The starting design was a 94-residue minibinder that set its strands and one loop against a largely β-stranded face of the target, chloroplastic 50S ribosomal protein L14 from Tracheophyta. All structures and binding effects described here were computed, not measured.

Target: MAAFLSQQIRTFIQMRTNLKVVDNSGAKRVMCIQSLRGKKGARLGDMIIGSVKEAQPRGKVKKGDVVYGVVVRAAMKKGRSDGSEVQFDDNAVVLVNKKGELIGTRVFGPVPHELRKKKHLKILALAEHIV

Starting design: GYQFLILVKEGDEYLPFVNVKADKSKEEILEEIREQLEEIDEEYKGVGVTVNVRFMEKGEAPPIKEVEITAEEPLSELIDETLEKAEEILEELQ

This is the structural model for those sequences.
């Protein structure tokens, strides 16, 4: 019971949630500072403010930088209208600038088609797989 | 290192944030904060503004200090108060 409840709490992307960066911006891992949809946690397609916790030495972003990101994968289950569910193994983010423009030029791994409803068409265009 | 992260919200929408490294003099920090807030104010003229001032270690999520200012006013009316709160934070840490 306690482990199950703790796991449900951790599926929301909120302060201190770590996310894998799945673009070629140079950052590897980002910790969420705040969801830009308010004090509730971020979901697929939401923007966050995060801190770069791990980065390549010569990337476009450096460790400790504060960045915007768009959530492209979440461990929380997402129901679909056909009764199926989508759930990813990780929490993943793609970094953007203040205007919402991608910092990188490639997006790695699968992204959900639900990003279209959130107007993240550029991310979908750069994704290897849309699921 | 340390930094200010200042979140600005108009109604339910976040505006661009202010991010200023605290590795320089108090006067330089406050001037950079003012400059970035003025840039935001030039683009966004709504009322009902909330300003959340965070002082934090770079790379760490929980702020060391956090102060929030909410008003039924535009950002231009809150810039001086925001700077006063940032200055108070810097003075408390000495």
């Amino acid at each position: 019971m306690a482990a199950f409840l703790s796991q449900q709490i951790r599926t929301f992307i909120q302060m201190r949630t770590n996310l894998k960066v799945v673009d070629n911006s140079g950052a590897k891992r980002v910790m969420c500072i705040q969801s830009l949809r308010g004090k509730k946690g971020a979901r697929l397609g939401d923007m966050i403010i995060g801190s770069v916790k791990e980065a390549q030495p010569r990337g476009k972003v450096k460790k400790g930088d504060v960045v915007y990101g768009v959530v492209v994968r979440a461990a929380m289950k997402k129901g679909r209208s056909d009764g199926s569910e989508v759930q990813f193994d990780d929490n993943a983010v793609v970094l953007v600038n203040k205007k919402g423009e991608l910092i990188g030029t490639r997006v790695f791994g699968p992204v959900p088609h639900e990003l279209r409803k959130k107007k993240h068409l550029k991310i979908l265009a750069l994704a290897e797989h849309i699921v | 290192g340390y930094q200010f992260l200042i979140l600005v919200k108009e109604g339910d929408e976040y505006l661009p944030f202010v991010n200023v490294k605290a590795d320089k003099s108090k006067e330089e920090i406050l001037e950079e904060i003012r400059e970035q807030l003025e840039e935001i104010d030039e683009e966004y003229k709504g009322v009902g503004v909330t300003v959340n001032v965070r002082f934090m270690e770079k790379g760490e999520a929980p702020p060391i200090k956090e102060v929030e200012i909410t008003a039924e006013e535009p950002l231009s009316e809150l810039i001086d108060e925001t700077l006063e709160k940032a200055e108070e934070i810097l003075e408390e840490l000495q």

The binder's second strand ran past target L36, V66, Y68 and K98, its first strand met target I33 and Q34, and its loop at positions 58–62 reached target M15, R16 and K53. Each trial mutated the best design so far, called the template, and was compared with it.

Trial 1 combined P16E and F17Y in the second strand. P16 had rested on target K98, and F17 on target I49, V66 and Y68, with a backbone hydrogen bond to Y68. The variant ranked far worse. It could not be placed reliably, so no contacts explained the loss.

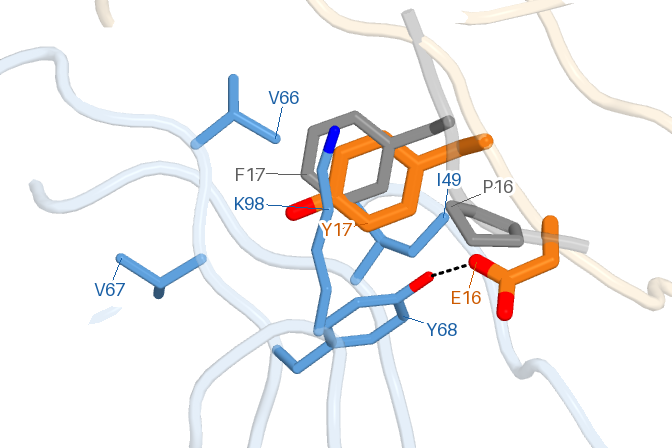
P16E and F17Y with target I49, V66, Y68 and K98; old side chains are gray, new ones orange and target residues blue. Here and below, any dashes link polar atoms that lie close in one sampled model; the description keeps to bonds found in a majority of the models.

Trial 2 paired R54G, at a third-strand residue hydrogen-bonded to target Q34, with A61L, at a loop residue touching target M15. This was computed to be unfavorable, and the pose was uncertain. Either the missing arginine or the bulkier loop could have been responsible.

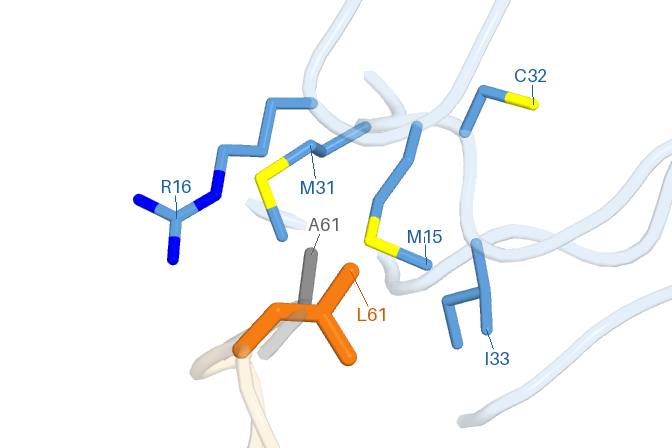
A61L with target M15, R16, M31 and I33.

In trial 3, P16G and A61E replaced the residues lying against target K98 and M15, respectively. The design ranked much worse, with no dependable placement. Glycine may have loosened the strand, and glutamate may have suited the partly nonpolar surface poorly.

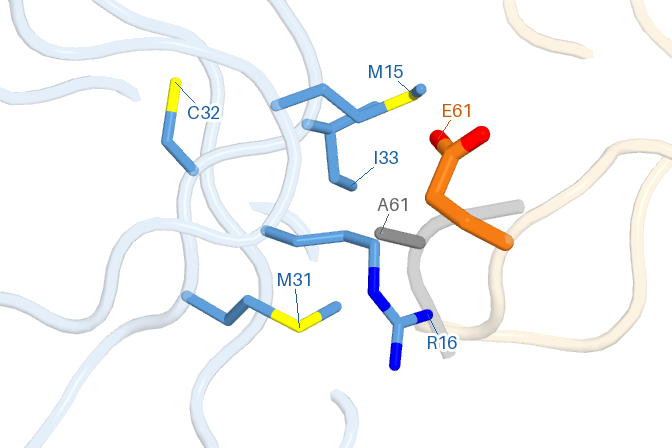
A61E beside target M15, R16, M31 and I33.

Trial 4 made Y14T in the second strand, where tyrosine had hydrogen-bonded to target Q34 and leaned on target L36. It ranked better and became the template. Threonine still touched L36 and hydrogen-bonded to its backbone. Binder E60 gained a backbone hydrogen bond to target S51, and binder A61 shifted from target M15 to I33. The shorter, strand-favoring side chain probably let the binder settle differently.

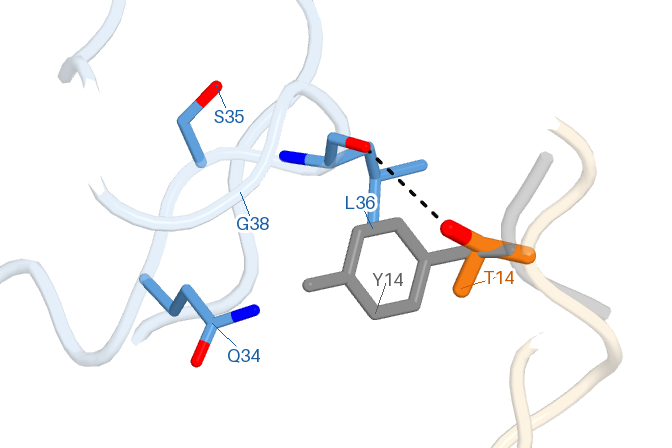
Y14T with target Q34, S35, L36 and G38.

Trial 5 introduced A61D where alanine sat against target M31 and I33. The mutation was computed to be strongly unfavorable. Aspartate formed salt bridges with target R16 and K53, but the I33 contacts of binder positions 61 and 56 disappeared, as did the hydrogen bonds from binder T14 and R54. Charge pairing apparently could not make up for the disturbed fit.

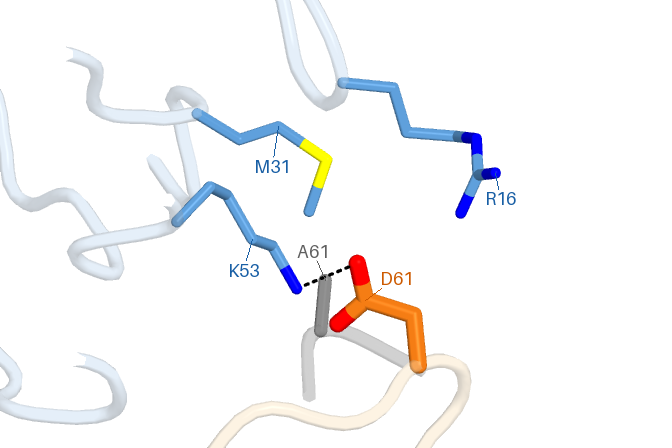
A61D with target R16, M31 and K53, the old binder superposed on the new pose.

Trial 6 combined L5G, L7S and F17M. L5 had contacted target I33 and V66, L7 had grazed target Q34 and I49, and F17 had covered target I49, V66 and Y68. The result ranked far worse and lacked a reliable pose, plausibly because so much nonpolar surface was stripped from the strands at once.

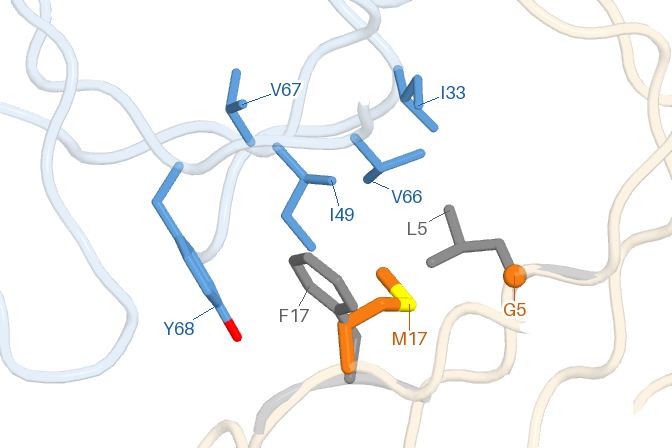
L5G and F17M, superposed on the earlier pose, with target I33, I49, V66 and Y68.

Trial 7 applied P16E and F17Y to the template carrying T14, with P16 still on target K98 and F17 on target I49, V66 and Y68. The pair ranked better and was carried forward. Binder E16 and the helix residue E43 both formed salt bridges with K98, while Y17 kept the ring contacts and hydrogen-bonded to the V66 backbone. Binder T14 now bonded to target L36 backbone to backbone. Given trial 1, the benefit seemed to depend on Y14T, although the two mutations were not separated here.

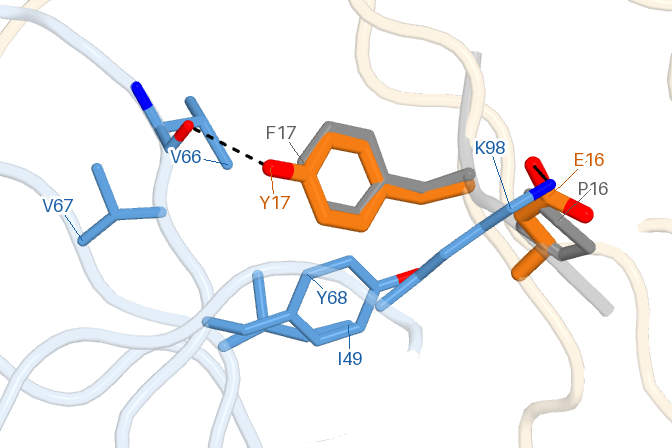
P16E and F17Y against target I49, V66, Y68 and K98.

Trial 8 made E10Q and F55L, at strand positions with no lasting target contact. The variant ranked worse. Neither new residue engaged the target, and binder A61 lost a contact with target R16, which suggested an indirect effect but explained little.

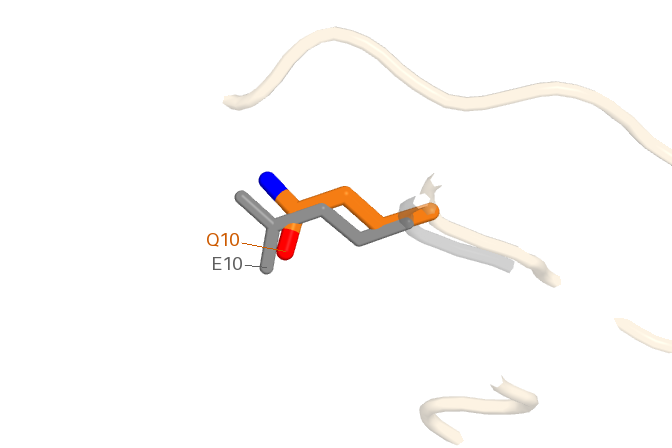
E10Q, with no target residue near enough to draw.

Trial 9 joined K9Q, at a site without steady target contact, to A61E, where alanine touched target R16, M31 and I33. The combination was computed to be highly unfavorable, and its placement was unresolved. By analogy with A61D, the glutamate was the likelier cause.

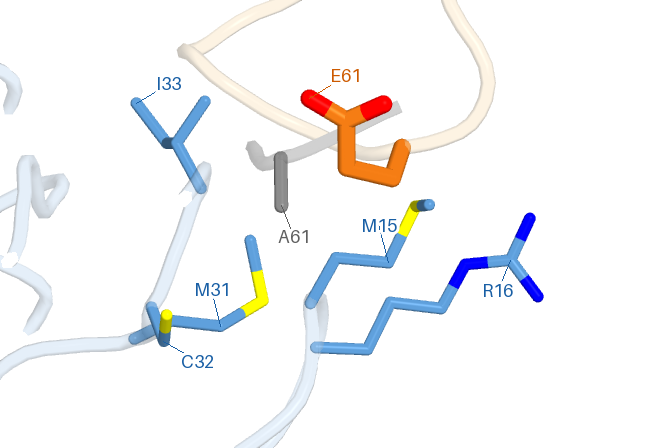
A61E near target M15, R16, M31 and I33.

Trial 10 comprised Y17F, E43D and P62D. Y17 had bonded to the backbone of target V66, E43 had paired with target K98, and P62 had rested on target R16. The ranking was essentially unchanged, and the template stayed. F17 kept the aromatic packing, and D43 and D62 formed salt bridges with K98 and R16. Binder E60 lost its bonds to target S51 and K53, so gains and losses may have cancelled.

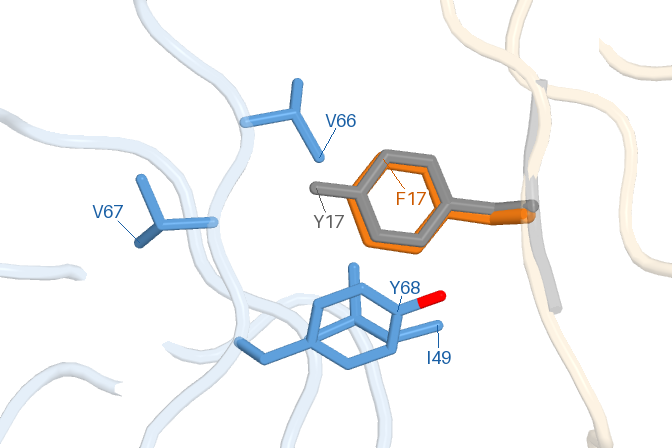
Y17F with target I49, V66, V67 and Y68.

Trial 11 placed G59D, A61D and P62D in the loop. The G59 backbone had bonded to target K53, A61 had touched target R16, M31 and I33, and P62 had also met R16. This design ranked much worse. D59 only brushed the target, and despite new salt bridges from D61 and D62, binder R54 and M56 lost target Q34 and I33. The resemblance to trial 5 pointed to A61D as a likely contributor.

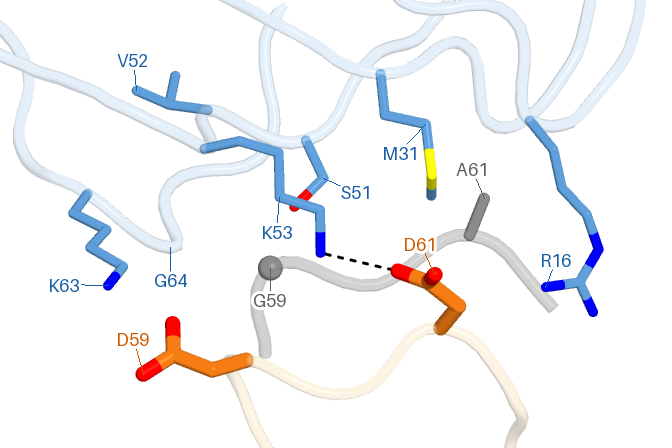
G59D and A61D with target R16, M31, K53, K63 and G64.

In trial 12, Q36K and E43D altered the first helix, where Q36 had no stable target partner and E43 paired with target K98. The effect was computed to be about neutral, and neither was kept. Binder K36 made no steady contact and D43 scarcely reached K98, suggesting that this salt bridge mattered little.

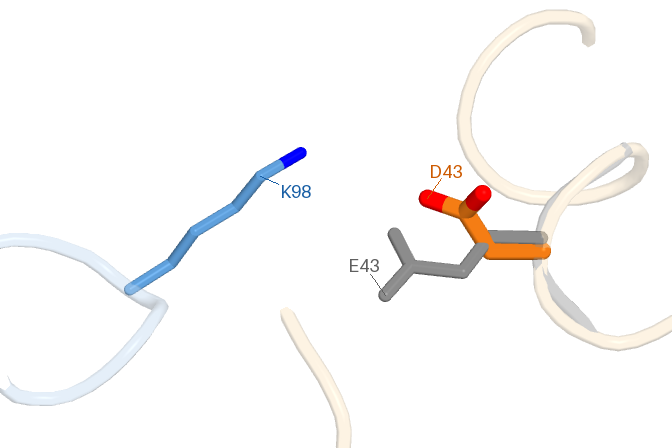
E43D with target K98.

Trial 13 tested P62D alone, replacing the proline against target R16. It ranked level with the template, which was retained. The new salt bridge to R16 was perhaps offset by binder M56 leaving target I33 and binder E60 losing its bond to target S51.

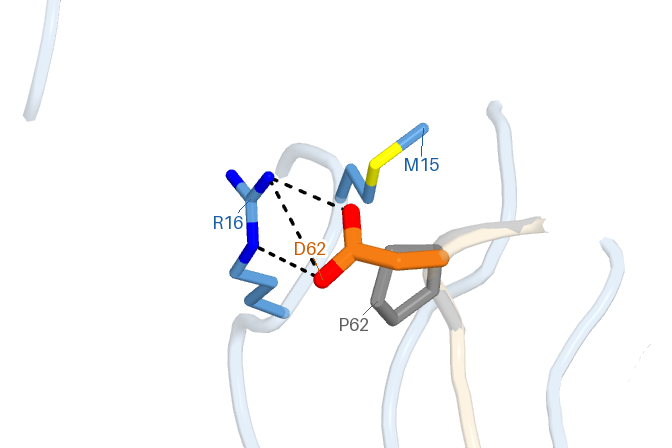
P62D with target M15 and R16.

Trial 14 combined Y17V, at the ring covering target I49, V66 and Y68, with A61Q, facing target R16, M31 and I33. The variant ranked far worse, and no trustworthy pose emerged. Valine was possibly too small for its site, or glutamine too large for its own.

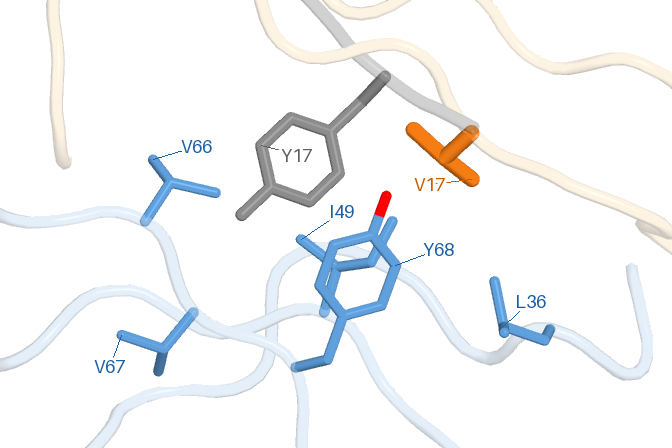
Y17V with target L36, I49, V66 and Y68.

Trial 15 introduced T14I, D41E and E43D. T14 had lain against target L36, D41 had no regular target contact, and E43 had paired with target K98. The set was computed to be favorable and became the template. I14 kept the backbone bond to L36 and packed against both target Q34 and L36, while binder D12 gained contact with target G38 and a hydrogen bond to the backbone of target K39. With E41 unengaged and D43 only skimming K98, isoleucine's larger nonpolar surface was a plausible explanation, though it was not tested alone.

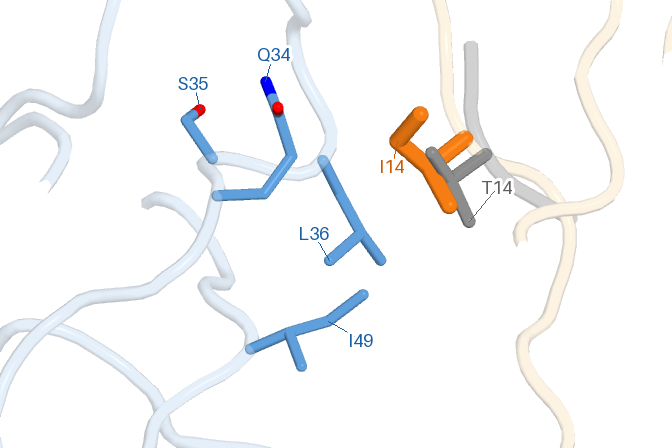
T14I with target Q34, S35, L36 and I49.

Trial 16 made L15F, at a second-strand residue in only glancing contact with target Y68. It ranked much worse and could not be positioned with confidence. So slight a contact did not account for this; the ring may have disturbed the strand's own packing.

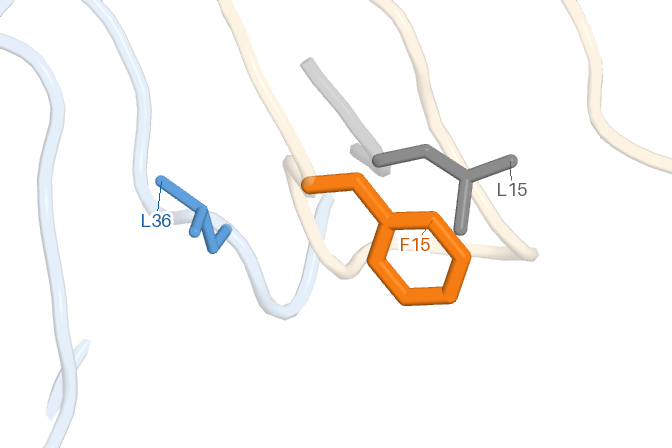
L15F, superposed on the earlier pose, with target L36.

Trial 17 combined D12E, L15E and A61K. D12 had contacted target G38 and K39, L15 had grazed target Y68, and A61 had sat against target R16, M31 and I33. The mutations were computed to be strongly unfavorable, leaving the pose undetermined. A long cation beside R16 or a charge in place of leucine could each have contributed.

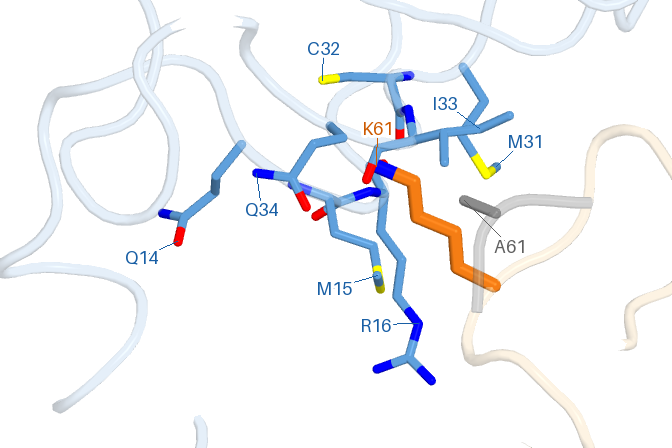
A61K, superposed on the earlier pose, with target M15, R16, M31 and I33.

The best design overall came from trial 15. It carried Y14I, P16E, F17Y, D41E and E43D, ranked far better than the start, and had a confidently predicted interface.

Final design: GYQFLILVKEGDEILEYVNVKADKSKEEILEEIREQLEEIEEDYKGVGVTVNVRFMEKGEAPPIKEVEITAEEPLSELIDETLEKAEEILEELQ

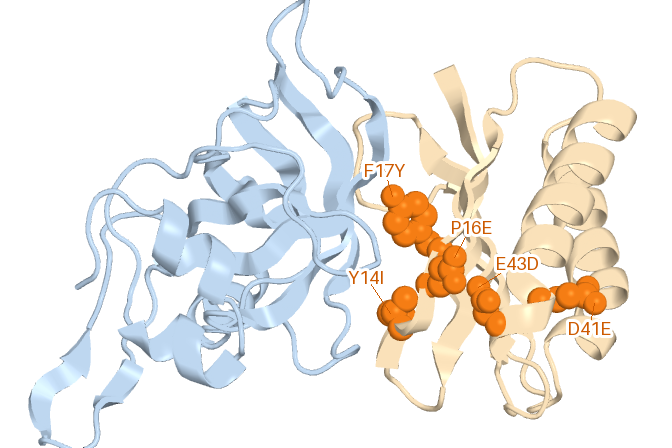
The final complex, with the target pale blue, the binder pale orange and side chains that differ from the start as orange spheres.

The predictions favored a binder anchored by its second strand: a β-branched residue at position 14 against target L36, an aromatic ring at 17 over target I49, V66 and Y68, and glutamate at 16 beside target K98. The E16 and Y17 pair was favored only once tyrosine had left position 14. In the modelled interface, binder L5 and M56 covered target I33, binder R54 bonded to target Q34, binder D12 reached target K39, and binder G59 and E60 held target K53 and S51.

The predictions also favored keeping alanine at binder position 61, since every variant with a larger or charged residue there ranked worse, and keeping leucine at 15. They argued against thinning the nonpolar face of the strands or trading close packing for salt bridges, which brought no evident gain at binder positions 43 and 62.